The target is the probable FK506-binding protein of Corynebacterium glutamicum.

Target sequence: MEKPQIELPVGPAPEDLVISDIIVGEGAEARPGGEVEVHYVGVDFETGEEFDSSWDRGQTSQFPLNGLIAGWQEGIPGMKVGGRRQLTIPPEAAYGPEGSGHPLSGRTLVFIIDLISA

Starting minibinder sequence: QNLEEAMFGPQGRYVMYQLVEEHGDEIVEALEEEVEKVESEEVRELLENFIEAVEEGDAEEALYYLNMLKFSDDEEAQEVSRIILRVFKRILQ

All complexes are computer models, and all binding outcomes are predicted from them rather than measured.

The first design, p.Glu5Trp/p.Phe8Asn/p.Asn67Ser, is predicted to impair binding relative to the starting binder. Neither sequence can be placed reliably on the target, so contacts cannot explain the difference. The starting binder remains the parent.

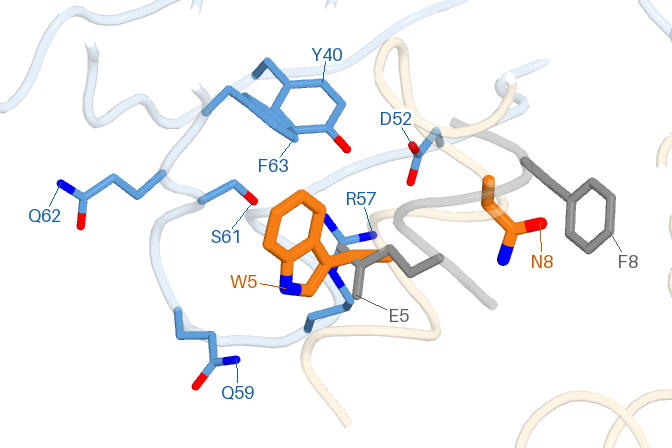
Binder substitutions p.Glu5Trp/p.Phe8Asn with target Tyr40, Arg57 and Phe63, showing old side chains in gray, new ones in orange and target residues in blue. Dashes in these pictures mark polar contacts in a single prediction; the discussion ignores those that don't recur across predictions.

Versus the parent, p.Gln11Glu/p.Tyr14Arg is expected to be the weaker binder. It adds charges to a binder loop and helix 2, but yields no dependable complex to interpret and is dropped.

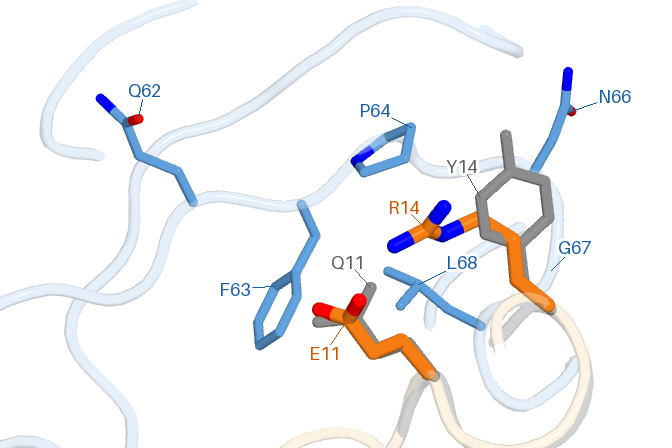
Binder p.Gln11Glu/p.Tyr14Arg with target Phe63, Pro64 and Gly67.

The sequence containing p.Glu5Trp/p.Gln11Trp/p.Met68Ala is computed to bind more loosely. Even with two added tryptophans, its position on the target remains uncertain, and the parent is kept.

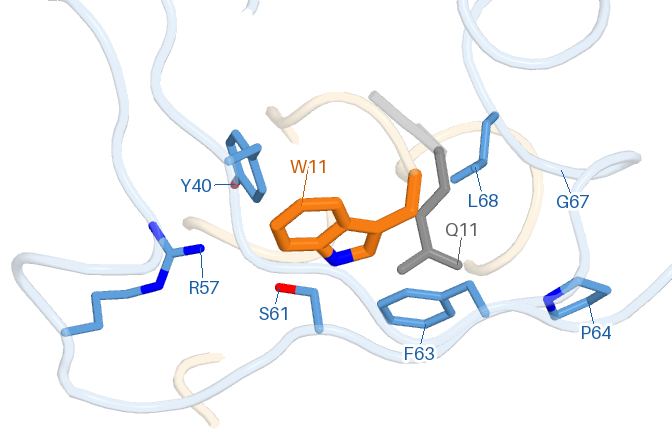
Binder p.Gln11Trp with target Tyr40, Phe63 and Leu68.

In the model, p.Gly9Ser/p.Pro10Ile/p.Asn67Thr makes the binder far stickier toward the target, and this design becomes the parent. A well-defined complex now emerges. In the binder's loop, Ile10 nestles among target Tyr40, Phe63, Ile69, Trp72 and Phe111, while its backbone hydrogen-bonds to the target's Ile69 backbone and to Tyr95. Binder Ser9 grazes target Asp52 and Tyr95, and Thr67, on binder helix 4, rests against target Gly101 and His102. A branched hydrocarbon plausibly suits this largely aromatic pocket, and replacing proline also frees the backbone, though the three substitutions are not tested separately.

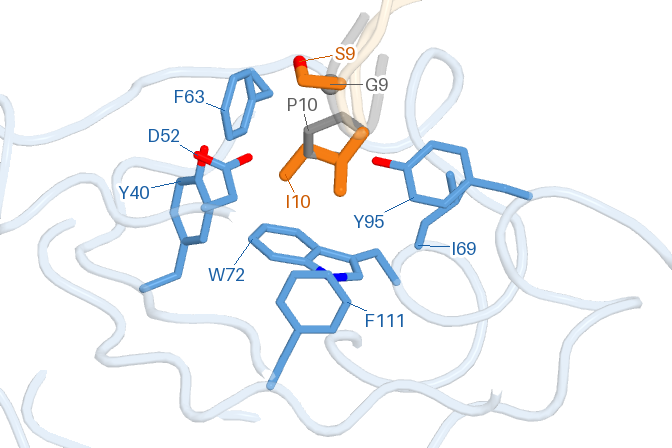
Binder p.Gly9Ser/p.Pro10Ile with target Tyr40, Phe63, Ile69, Trp72 and Tyr95.

The p.Ile10Leu/p.Arg13His/p.Tyr14Asp design appears to impair modelled binding severely, and the parent stands. In the parent, Arg13 brushes target Gly67, Leu68 and Gln73, while binder Tyr14 lies against target Pro64 and Gly67 and shares a backbone hydrogen bond with the latter. The variant has no reliable placement. Leucine may fit the pocket differently, or aspartate may be costly beside a nonpolar surface.

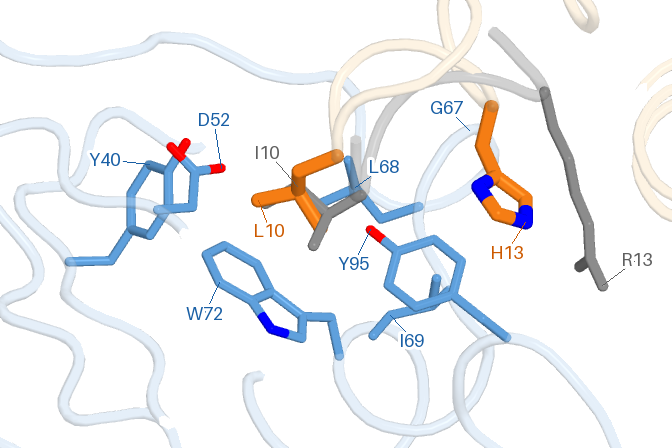
Binder p.Ile10Leu/p.Arg13His with target Gly67, Leu68, Ile69 and Trp72.

Against the same parent, p.Gly12His/p.Tyr64His is predicted to be a much weaker binder. Binder Gly12 and Tyr64 only skim target Gly67 and Ser100, respectively, yet the defined complex is lost with Ile10 still present. Position 12 may have little room for a side chain.

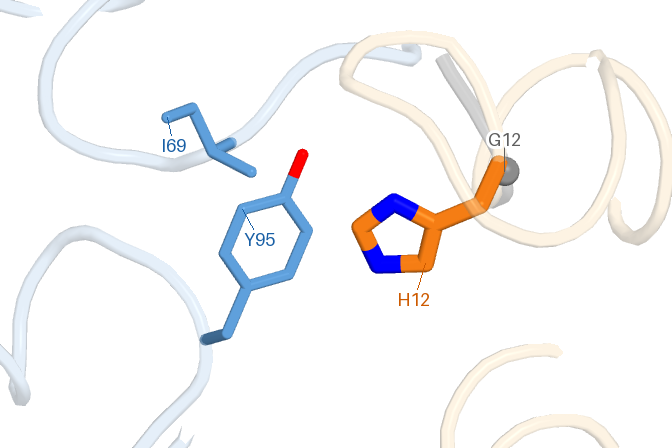
Binder p.Gly12His with target Ile69 and Tyr95.

The sequence carrying p.Ile10Val/p.Gly12Ser/p.Tyr64Ser is expected to bind far more loosely and is discarded. No clear binding mode remains. Valine offers the pocket one less carbon than isoleucine, and binder position 12 again acquires a side chain, but neither effect can be separated from the loss of binder Tyr64.

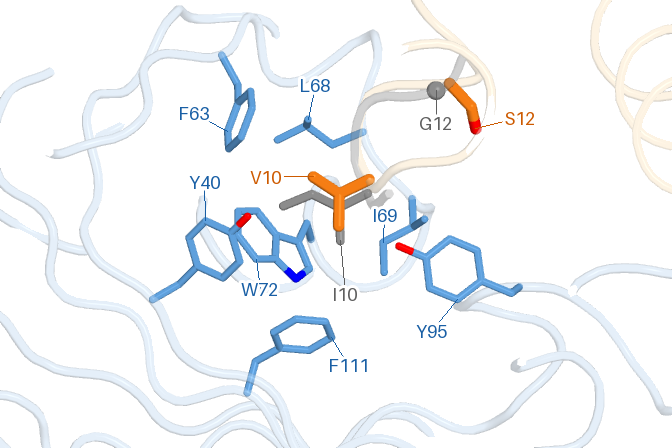
Binder p.Ile10Val/p.Gly12Ser with target Phe63, Trp72 and Phe111.

Introducing p.Gln1Trp/p.Phe8Ser/p.Ser9Glu/p.Ile10Phe sharply lowers computed affinity, so the parent stays. The parent's Gln1 leans on target Arg57, and its Phe8 backbone hydrogen-bonds to target His102; the variant's contacts are uncertain. Phenylalanine could overfill the pocket, and glutamate could be repelled by target Asp52.

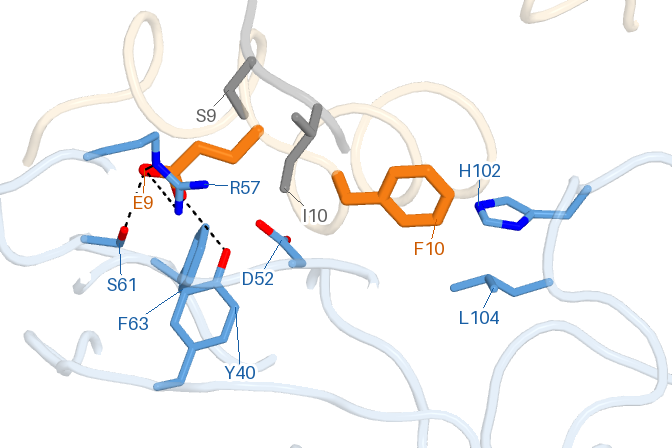
Binder p.Ser9Glu/p.Ile10Phe, with the parent overlaid on the new pose, alongside target Tyr40, Asp52 and Phe63.

The pair p.Phe8His/p.Ile10Met is predicted to weaken binding greatly and is not kept. Neither the pocket contacts nor the hydrogen bond to target His102 can now be assigned. Methionine is hydrophobic but flexible and unbranched, so shape may matter here as well as greasiness.

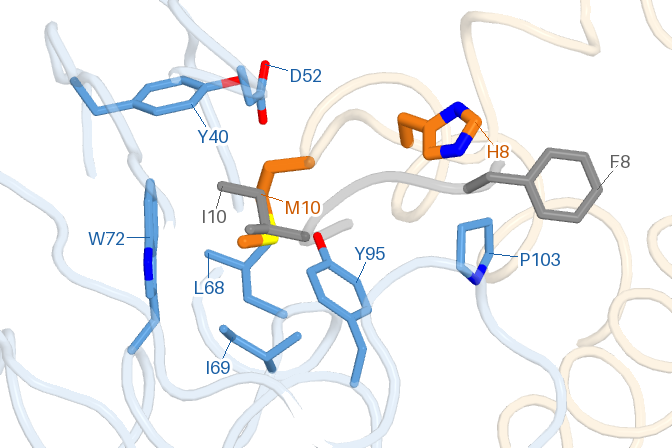
Binder p.Phe8His/p.Ile10Met with target Trp72, Tyr95 and Pro103.

Compared with the parent, p.Ser9Gly/p.Ile10Pro/p.Arg13Gly/p.Thr67Asn is modelled as a far weaker binder and is set aside. This is the starting sequence with glycine at position 13, and it likewise finds no settled orientation. Proline lacks a backbone NH and constrains the loop, which may prevent the interactions that Ile10 makes.

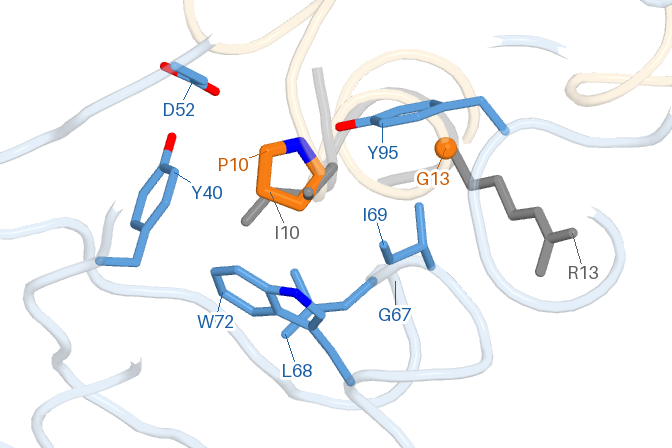
Binder p.Ile10Pro/p.Arg13Gly with target Gly67, Ile69 and Tyr95.

With p.Gln1Ala/p.Glu5Gln/p.Ser9Trp/p.Tyr14Met, the binder is computed to hold the target much more loosely, leaving the parent in place. The substitutions alter binder Gln1 and Glu5, both near target Arg57, and remove the ring beside target Pro64. No trustworthy complex results, perhaps because tryptophan is too large for the space next to target Asp52 and Tyr95.

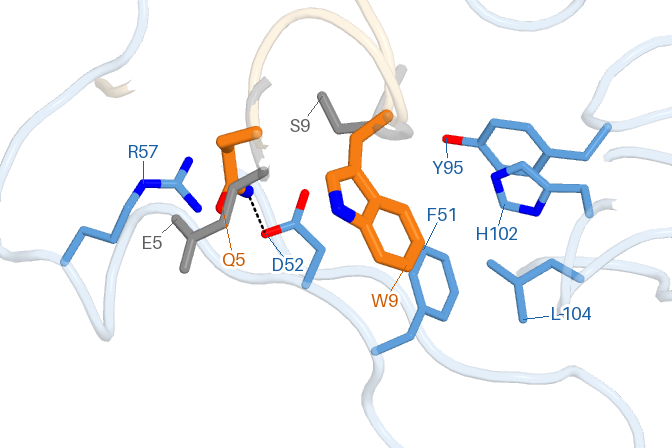
Binder p.Glu5Gln/p.Ser9Trp with target Asp52, Arg57 and Tyr95.

The p.Ile10Val/p.Phe71Leu design greatly impairs predicted binding and is also dropped. It shortens the pocket residue and removes the binder ring that sits against target Pro103, leaving the placement unresolved. Both substitutions are conservative, which suggests that at least one site needs a close fit.

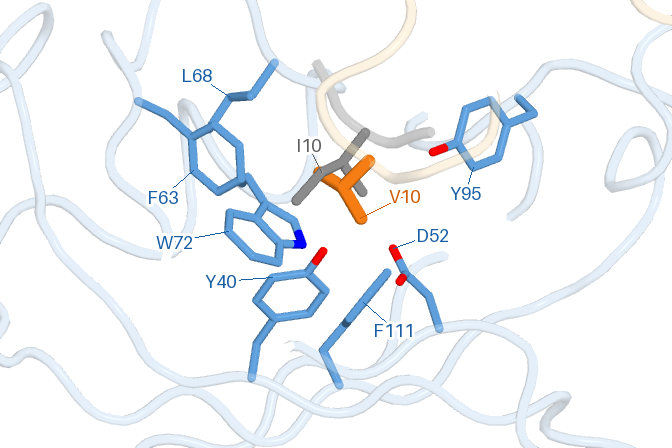
Binder p.Ile10Val with target Tyr40, Phe63, Trp72 and Phe111.

Relative to the parent, p.Gln1Tyr/p.Phe8Tyr/p.Ile10Met/p.Arg13Gln is expected to be much the weaker binder and goes no further. Methionine in place of Ile10 again accompanies an ill-defined complex, although the changes near target Arg57, His102 and Gly67 may contribute.

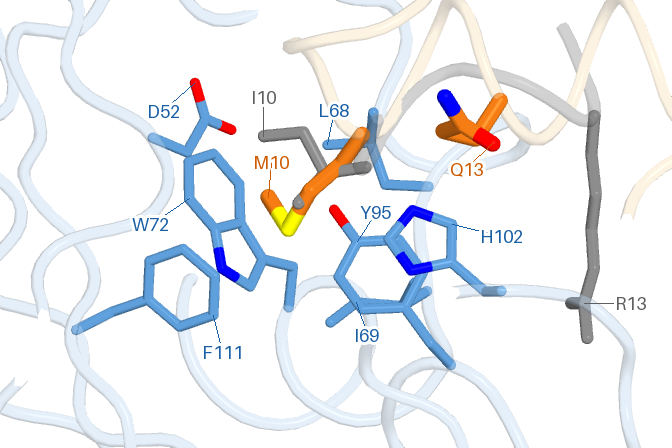
Binder p.Ile10Met/p.Arg13Gln with target Leu68, Ile69 and Trp72.

The sequence containing p.Gln1Asp/p.Phe8Leu/p.Ser9Tyr/p.Tyr14Leu is predicted to bind far more loosely, and the parent is retained. Ile10 is intact, but the binder cannot be positioned with confidence. Among several possible causes, a bulky ring again replaces the small serine next to target Asp52 and Tyr95.

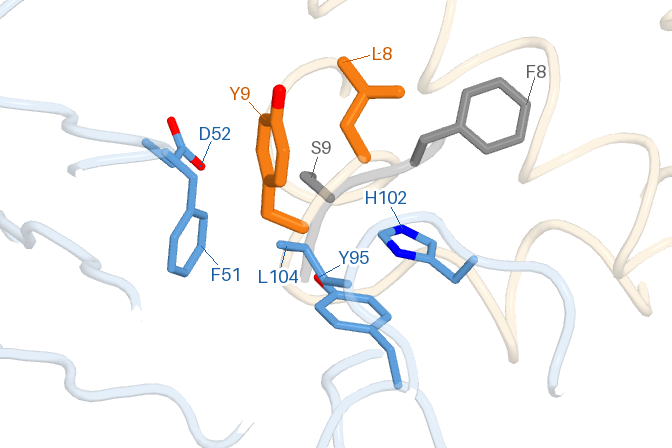
Binder p.Phe8Leu/p.Ser9Tyr with target Asp52, Tyr95 and His102.

As modelled, p.Ser9Gly/p.Met68Phe makes the binder stickier, and this design becomes the parent. Binder Gly9 loses serine's slight contact with target Asp52 but still grazes Tyr95. On binder helix 4, Met68 scarcely reaches target Ser100 and Gly101, whereas Phe68 packs against both. A flat ring may suit a target loop with so little side-chain bulk, though the glycine could also help.

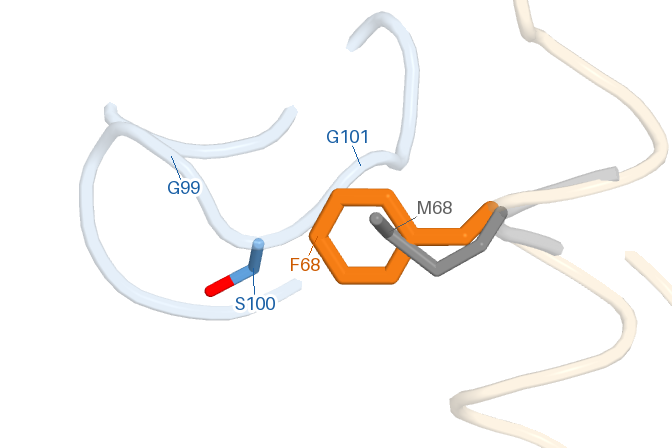
Binder p.Met68Phe with target Gly99, Ser100 and Gly101.

On this new parent, p.Asn2Ser/p.Arg13Leu/p.Tyr14Gly/p.Thr67Asn appears to improve computed binding and is kept. Binder Asn67 lies against target Gly101 and His102, where the parent's threonine meets only His102. Binder Gly14 gives up tyrosine's packing but preserves the backbone hydrogen bond to target Gly67, suggesting that the ring is dispensable here. Binder Leu13 brushes only target Gly67, shedding arginine's light contacts with Asn66, Leu68 and Gln73, and binder position 2 has no consistent contact before or after. Elsewhere, binder Gly9 gains a backbone hydrogen bond to target Tyr95, and binder Phe71 gains packing against target His102. The binder may be seating more closely, but no single substitution can take the credit.

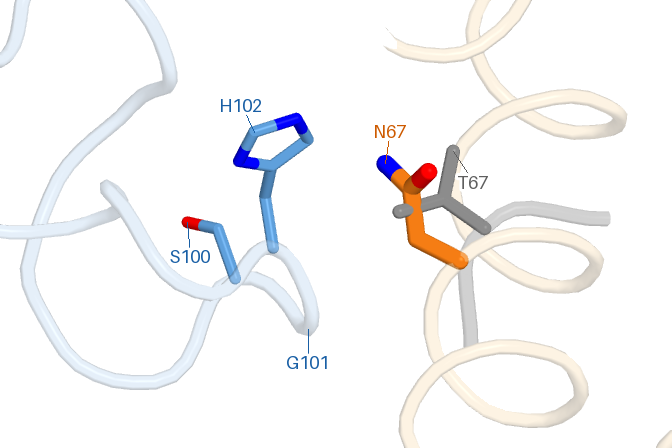
Binder p.Thr67Asn with target Ser100, Gly101 and His102.

This design is the best overall, with a confidently modelled interface and far better predicted binding than the starting binder. Its net substitutions are p.Asn2Ser/p.Pro10Ile/p.Arg13Leu/p.Tyr14Gly/p.Met68Phe.

Final sequence: QSLEEAMFGIQGLGVMYQLVEEHGDEIVEALEEEVEKVESEEVRELLENFIEAVEEGDAEEALYYLNFLKFSDDEEAQEVSRIILRVFKRILQ

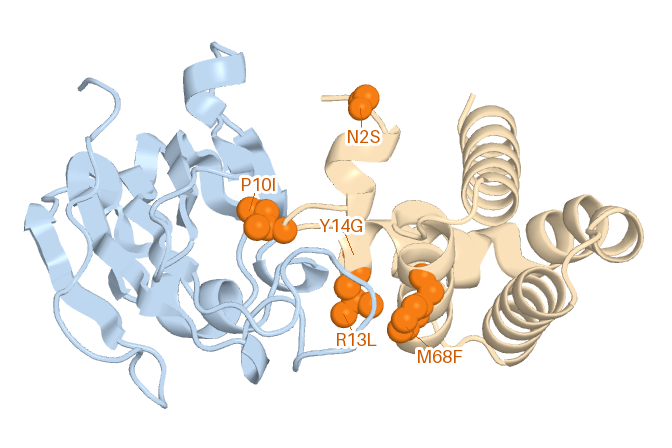
The whole final complex, with the target in pale blue, the binder in pale orange and side chains that differ from the start as orange spheres.

The predictions favor a binder loop that places isoleucine at position 10 in the target pocket formed by Tyr40, Phe63, Leu68, Ile69, Trp72 and Phe111. Of the substitutions that first produce a defined complex, only this one survives. Backbone hydrogen bonds surround it, running from binder Phe8 to target His102, Gly9 to target Tyr95, Ile10 to target Ile69 and Tyr95, and Gly14 to target Gly67. Small residues are favored nearby, with glycine or serine at binder position 9 and glycine at 12. Binder Gln1 and Gln11 add packing against target Arg57 and Phe63, respectively.

The models also favor covering the target's Ser100 to Pro103 loop with a largely aromatic face of binder helix 4, made of Tyr64, Asn67, Phe68 and Phe71. They disfavor designs with proline, valine, leucine, methionine or phenylalanine at binder position 10, bulky or acidic residues at 9, histidine or serine at 12 and 64, or leucine at 71. Each of these is tested only alongside other substitutions, so the individual cautions remain inferences.